Client: One aspartate in this site pairs with both an arginine and a lysine of my minibinder. It belongs to a nuclease-related domain-containing protein from Bacillaceae.

Target: MFDYFTENLLEDCYIINDLLLQINNTTFQMDATIISSEGIHLFEIKNYEGDYYYQNDRMYTMNHKEISNPLNQIRRNETLFQQLLQKNGWGNKTITSSVVFINPEFTLYQASLSLPFIFPTQVQRYLKRMDYHSLKLNKIQKQLAGKLTSLHIDNSPFQNYHHMTIKNYRKEYSVKHVIHSK

Starting binder: SEEERRKILFLARLFYAIFRVLGRKKGKSSKKVEEFLEKLYKAVKKAFKKIDAEELFEEFLKLLKEFLKSS

Structure prediction before any mutation:
Amino acid sequence: MFDYFTENLLEDCYIINDLLLQINNTTFQMDATIISSEGIHLFEIKNYEGDYYYQNDRMYTMNHKEISNPLNQIRRNETLFQQLLQKNGWGNKTITSSVVFINPEFTLYQASLSLPFIFPTQVQRYLKRMDYHSLKLNKIQKQLAGKLTSLHIDNSPFQNYHHMTIKNYRKEYSVKHVIHSK
Amino acid sequence: SEEERRKILFLARLFYAIFRVLGRKKGKSSKKVEEFLEKLYKAVKKAFKKIDAEELFEEFLKLLKEFLKSS
């Protein structure tokens, strides 16, 4: 019901969660992909809790234990995604990537301003700054969204969540069912 | 306004995606994720009635906090 409601009322913006793609036998996964008239926005969503610090392009706990830097994942994904788009005739699309730290109990010390991080207190502000007109999709962007969905690999260990998001939404709440738009 | 309604719908889709992603990463059951998606849907309907995207932001933050604790 929720997905049908949003699909029938918001054809101007396309958001794909858990997109799993492949280029040259290399698989890569994006937590969230937003397609707009301004380009394609890739997001890695992290649910870290507690205090961390950033030093020398690495991320640490307060006990000085290194954890995986989420920028490594989005840098890799951006490169592979750009190659995929070029191979499929979409090479002129602008790609931006960000890491979203969604847990309100997350604090990161010593992160420079230039890092593409969105902290919990910044999420609302980031969304207010978004160019609202760029969220309208023309026919070409809708074709891109459809192509990416068709390229998604259904054989992932995480397929049940992704499959339920895309296929069950379309199957259960087809365009024949209208939810109140007024 | 039409702009405010469009913002509400974009946020609804975004928050839906966030719950799906976090549900997967935290290993929450499909039933638990659908429970919170239903709560989100109610919040979206309320925000549409009032044409107030800020209300949707506030309700999402409450739901997110509950969702993160529910596992």
């Amino acid at each position: 019901m929720f997905d049908y409601f949003t699909e029938n009322l918001l054809e101007d913006c396309y958001i794909i969660n858990d997109l799993l793609l492949q280029i040259n036998n290399t698989t890569f996964q994006m937590d969230a992909t937003i397609i707009s008239s301004e380009g394609i926005h890739l997001f890695e969503i992290k649910n870290y809790e507690g205090d961390y610090y950033y030093q020398n392009d690495r991320m640490y706990t307060m006990n000085h234990k290194e954890i995986s830097n989420p920028l490594n994942q989005i840098r890799r994904n951006e490169t592979l995604f750009q190659q995929l788009l070029q191979k499929n005739g979409w090479g002129n699309k602008t790609i931006t990537s960000s890491v979203v730290f969604i847990n309100p109990e997350f604090t990161l010390y010593q992160a420079s301003l230039s890092l593409p991080f969105i902290f919990p207190t910044q999420v609302q502000r980031y969304l207010k700054r978004m160019d609202y007109h760029s969220l309208k999709l023309n026919k070409i962007q809708k074709q891109l969204a459809g192509k990416l969905t068709s390229l998604h690999i259904d054989n992932s260990p995480f397929q049940n969540y992704h499959h339920m998001t895309i296929k069950n939404y379309r199957k259960e709440y087809s365009v024949k069912h209208v939810i109140h738009s007024k | 306004s039409e702009e405010e309604r469009r913002k509400i719908l974009f946020l609804a889709r975004l928050f839906y995606a966030i719950f799906r992603v976090l549900g997967r990463k935290k290993g929450k059951s499909s039933k638990k994720v659908e429970e919170f998606l239903e709560k989100l849907y109610k919040a979206v309907k309320k925000a549409f009635k009032k044409i107030d995207a800020e209300e949707l932001f506030e309700e999402f933050l409450k739901l997110l906090k509950e969702f993160l604790k529910s596992s």

Consultant: The structures and outcomes we discuss are computed predictions, plausible but unconfirmed by measurement. Each round alters the current lead, initially your starting binder.

Client: Round one is Lys7→Arg, Leu22→Gln and Leu61→Phe. Lys7 touches target Tyr132, Leu22 touches target Ile102, and Leu61 has no steady partner. Keep or toss?

Consultant: Toss; predicted binding worsens sharply. No reliable pose emerges. A polar glutamine may suit Ile102 poorly, but three simultaneous replacements obscure the cause.

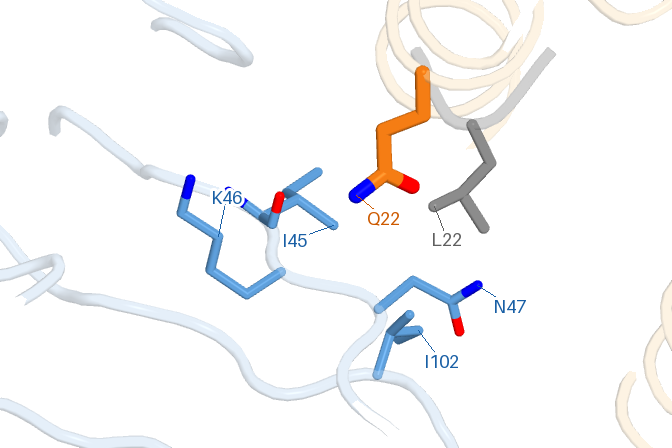
Leu22→Gln overlaid on the earlier pose, with the old side chain gray, the new orange, and target residues including Ile45 and Ile102 blue. Throughout, dashed lines are the polar contacts of just the one model drawn; the text counts only contacts that most of the models share.

Client: Next come Lys7→Trp, Arg13→Ser and Gly23→Tyr. Lys7 meets target Tyr132, Arg13 hydrogen-bonds to the target backbone at Leu10 and Cys13, and Gly23 lacks a partner. Do we lose affinity?

Consultant: Yes, predicted affinity falls steeply. The binder's placement becomes uncertain. Serine is probably too short to reproduce arginine's bonds.

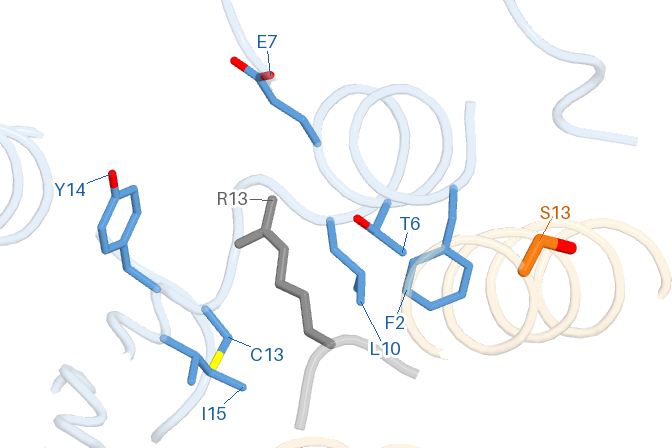
Arg13→Ser overlaid on the earlier pose, near target Leu10, Cys13 and Ile15.

Client: Up, down or flat for Leu22→Asn, Gly27→Glu and Leu68→His? The leucines rest against target Ile102 and Asn103 respectively, while Gly27 sits unengaged in a loop.

Consultant: Far down, in the prediction, with no dependable pose. Making both leucines polar may weaken the packing there.

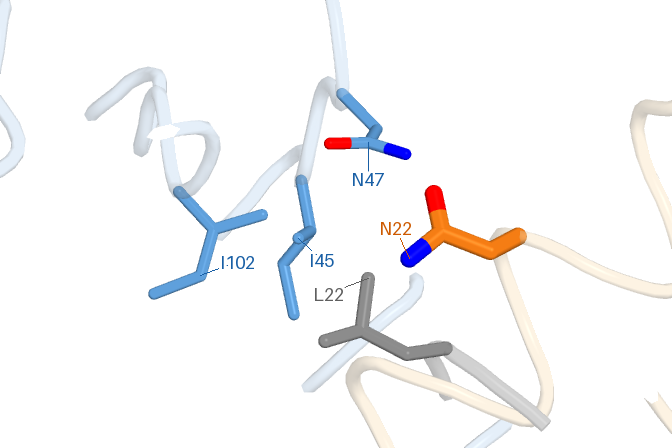
Leu22→Asn with target Ile45, Asn47 and Ile102.

Client: What do Phe10→Leu, Arg24→Lys and Val44→Trp do to affinity? Phe10 nestles among target Cys13, Ile15, Ile34, Met130 and Leu135. Arg24 forms salt bridges with target Asp18 and Asp31, and Val44 touches target Phe5.

Consultant: They greatly reduce expected affinity, leaving the new contacts unclear. Leucine may underfill the hydrophobic patch, and lysine may span two aspartates less well than arginine's broad tip.

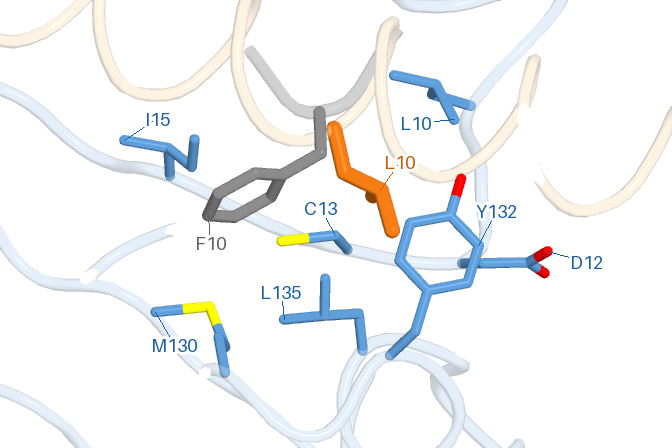
Phe10→Leu overlaid on the earlier pose, among target Cys13, Ile15 and Met130.

Client: Keep or toss Leu9→Tyr, Phe10→Leu and Arg24→Tyr? Binder Leu9 touches the target's own Leu9, and the others hold that patch and aspartate pair.

Consultant: Toss; modelled binding is much worse, without a trustworthy pose. Tyrosine cannot supply arginine's charge, and the smaller residue at binder position 10 is again a suspect.

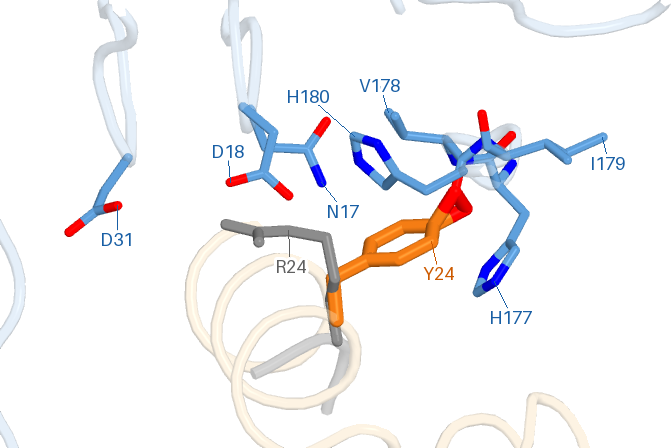
Arg24→Tyr with target Asn17, Asp18 and Asp31.

Client: Consider Glu3→Phe, Leu14→Ile and Phe57→Trp. Glu3 is unengaged, Leu14 contacts target Ile15 and Leu127, and Phe57 contacts target Gln124 and Leu127. Do we lose affinity?

Consultant: No, predicted affinity is roughly kept. In a shifted pose, Ile14 retains both partners, while Trp57 touches target Val123 and hydrogen-bonds to Gln124. Similar hydrophobic side chains seem tolerated, but the current lead stays.

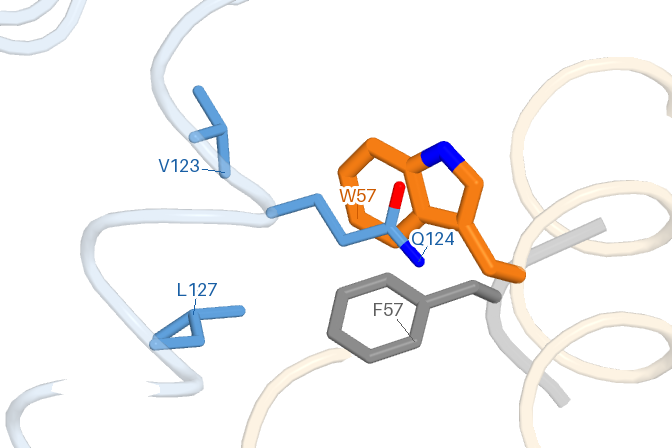
Phe57→Trp with target Val123, Gln124 and Leu127.

Client: Up, down or flat for Leu9→Ala, Arg13→Tyr and Tyr16→His? Leu9 meets its target namesake, Arg13 grips the target backbone, and Tyr16 has no lasting contact.

Consultant: Predicted binding goes well down, and no clear arrangement remains. Alanine offers less packing surface, and tyrosine probably cannot match arginine's hydrogen bonding.

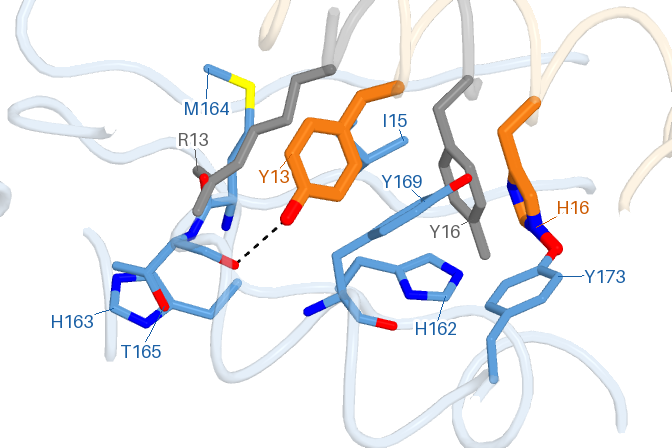
Arg13→Tyr and Tyr16→His with target Ile15, His162 and Tyr169.

Client: What about Gly23→Ile, Arg24→Met and Lys25→Arg? Gly23 is free and Arg24 holds the aspartates. Lys25 pairs with target Asp31 and Glu44 and bonds to the backbone of target Ile45.

Consultant: They reduce computed affinity severely. The pose is unresolved. Methionine removes a positive charge facing an acidic cluster, a plausible cause, though either neighboring replacement could contribute.

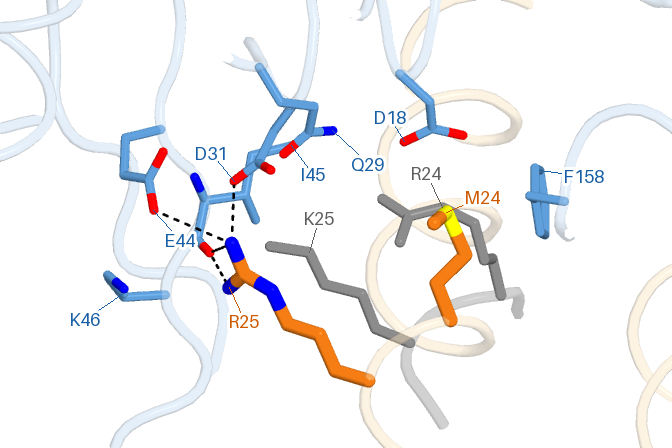
Lys25→Arg and Arg24→Met with target Asp18, Asp31 and Glu44.

Client: Keep or toss Tyr41→Glu, Phe57→Val and Leu61→Phe? Tyr41 touches target Phe5, Phe57 lies against target Gln124 and Leu127, and Leu61 is unengaged.

Consultant: Keep; predicted binding improves, and this becomes the current lead. The pose shifts and Glu41 has no steady partner. Val57 meets target Leu127 and Lys128, while Phe61 reaches target Val123 and Gln124. Moving the aromatic ring one turn along the binder's third helix may cover this target helix better, although no replacement is isolated.

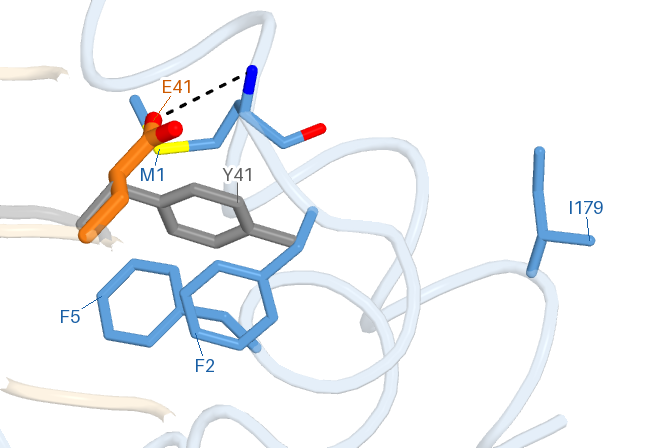
Tyr41→Glu with target Met1, Phe2 and Phe5.

Client: Do we lose affinity with Arg5→Tyr, Arg24→Glu and Phe61→Leu? Arg5 is free, Arg24 holds the aspartates and touches target His162, and Phe61 covers target Val123 and Gln124.

Consultant: Yes, expected affinity falls heavily. The binder shifts, with Tyr5 touching target Arg170 and Tyr173. Glu24 sits near target Asp18, and Leu61 retains only Gln124. Charge repulsion and thinner packing probably outweigh the added contacts.

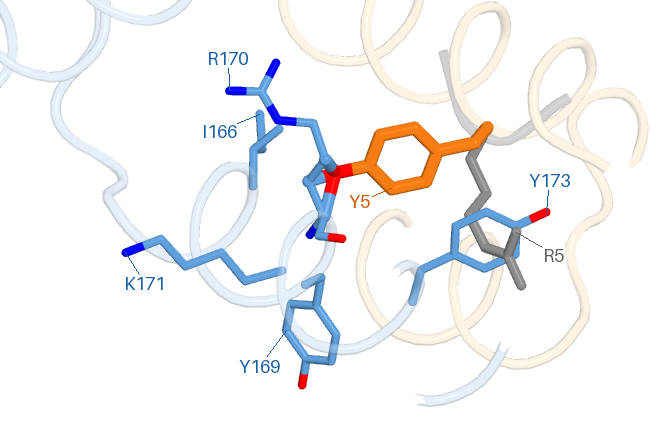
Arg5→Tyr near target Arg170 and Tyr173, with the old binder overlaid on the new pose.

Client: Up, down or flat for Lys7→Tyr, Arg24→Ala and Val57→Leu? Lys7 now bonds to the backbone of target Leu127 and Lys128, Val57 touches both residues, and Arg24 bridges the aspartates.

Consultant: Sharply down, as modelled, with no settled placement. Alanine cannot form salt bridges. Every variant replacing Arg24 fares badly, suggesting it matters, though it never changes alone.

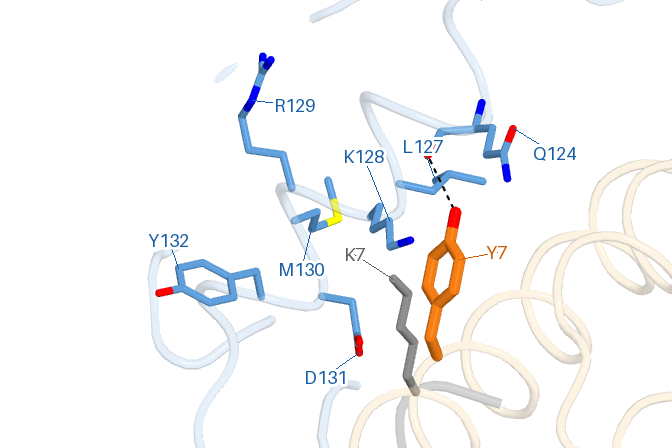
Lys7→Tyr with target Leu127, Lys128 and Tyr132.

Client: What do Glu3→Met, Leu14→Ala and Lys25→Glu do? Glu3 grazes target His133, Leu14 meets target Ile15 and Leu127, and Lys25 pairs with target Asp31 and Glu44.

Consultant: They cut predicted affinity drastically, leaving no credible pose. Glutamate would probably repel those acids, and alanine may leave a packing gap.

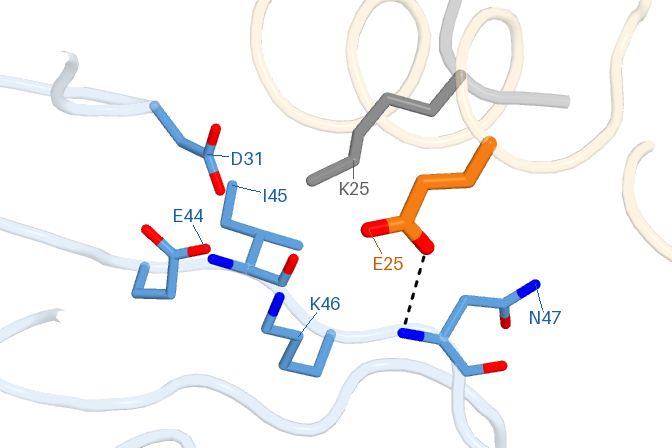
Lys25→Glu with target Asp31, Glu44 and Lys46.

Client: Keep or toss Glu3→Gln, Ser30→Glu and Leu37→Ile? Glu3 brushes target His133, and the other two, on the second helix, lack steady target contacts.

Consultant: Keep; computed binding improves, so all three join the current lead. Gln3 only skims target Tyr132, His133 and Ser134, and the others remain unengaged. Their contacts don't explain the gain. A shifted pose may help: Lys7 adds a backbone bond to target Met130, and Arg13 pairs with target Asp12, though some hydrophobic packing is lost.

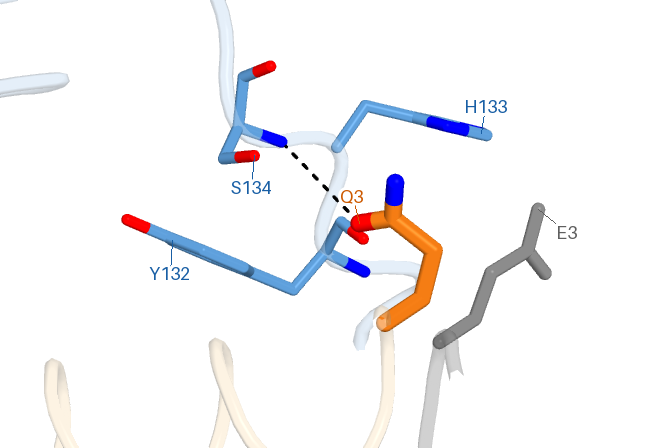
Glu3→Gln with target Tyr132, His133 and Ser134.

Client: Do we lose affinity with Lys7→Arg, Leu9→Arg and Ala17→Ser? Lys7 bonds to the target backbone at Leu127, Lys128 and Met130. Leu9 touches target Leu9, and Ala17 touches target Asn17.

Consultant: Yes, modelled affinity falls a long way. Arg7 rests against target Asp131, Arg9 pairs with target Glu11, and Ser17 hydrogen-bonds to Asn17. These apparently cannot make up for the lost backbone bonds and packing.

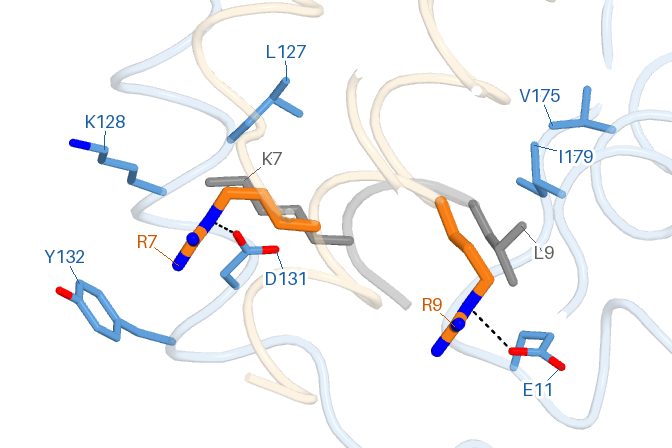
Lys7→Arg and Leu9→Arg with target Glu11 and Asp131.

Client: This round combines Lys7→Arg and Leu9→Arg with Arg13→Ala. The first two start from those same contacts, while Arg13 holds target Asp12 and the Cys13 backbone. Up, down or flat?

Consultant: Down in the prediction, though less severely. The binder shifts: Arg7 pairs with target Asp131, Arg9 with target Asp12, and Ala13 touches target Ile15. Arg9 may partly stand in for the missing Arg13.

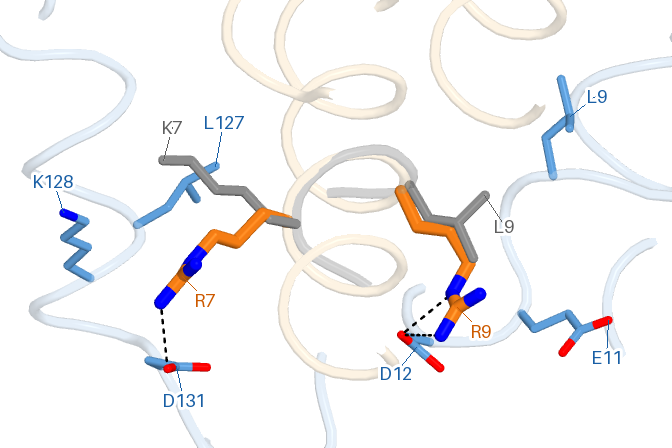
Lys7→Arg and Leu9→Arg near target Asp12 and Asp131, with the old binder overlaid on the new pose.

Client: What do Ala17→Ser, Leu22→Gln and Glu38→Lys do to affinity? Ala17 meets target Asn17, Leu22 meets target Ile102, and Glu38 is unengaged.

Consultant: They strongly reduce predicted affinity. The pose moves, Ser17 bonds to Asn17, Gln22 lies against target Ile45 and Ile102, and Lys38 stays free. Polar groups give up favorable interactions with water when buried, which may be the cost here.

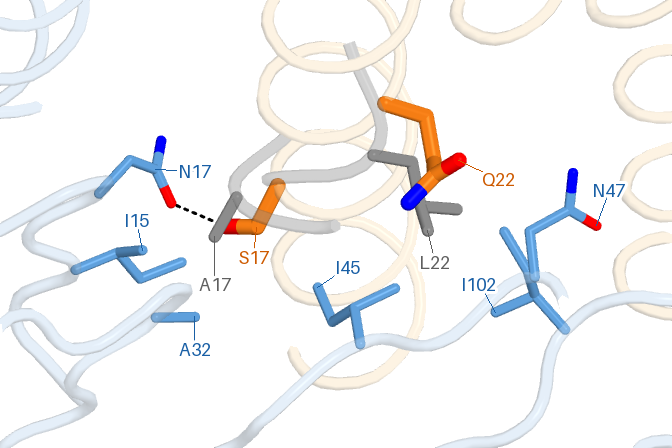
Leu22→Gln and Ala17→Ser with target Asn17, Ile45 and Ile102.

Client: Which design comes out best?

Consultant: The predictions favor the one carrying Glu3→Gln, Ser30→Glu, Leu37→Ile, Tyr41→Glu, Phe57→Val and Leu61→Phe.

Final binder: SEQERRKILFLARLFYAIFRVLGRKKGKSEKKVEEFIEKLEKAVKKAFKKIDAEELVEEFFKLLKEFLKSS

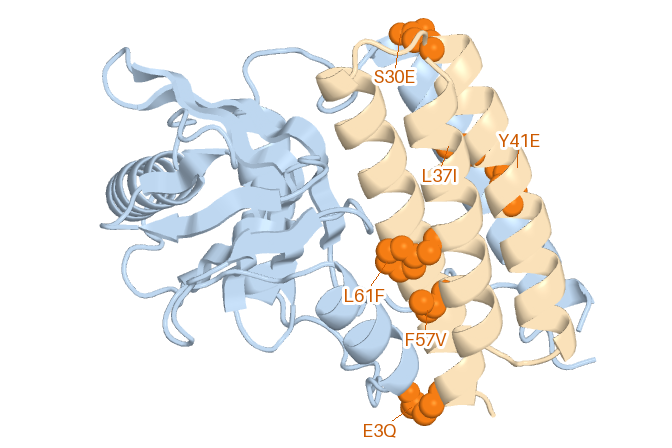
The final complex, with the target pale blue, the binder pale orange and side chains differing from the start as orange spheres.

Client: So what does this target want?

Consultant: The predictions favor a first helix combining positive charge with hydrophobic packing. Binder Arg24 and Lys25 share target Asp31, the aspartate you began with, and reach Asp18 and Glu44 respectively. Lys7 and Arg13 donate hydrogen bonds to the target backbone. Aromatic Phe10 covers target Cys13, Ile15 and Met130, supported by binder leucines 9, 14 and 22 and a small Ala17. On the third helix, compact Val57 and aromatic Phe61 suit the target surface from Val123 to Lys128.

Because replacements come in groups, individual preferences remain inferences. Still, the predictions argue against acids facing the acidic cluster, replacing Lys7 or Arg24 even with the same charge, shrinking Phe10, and polar side chains at binder positions 17 and 22.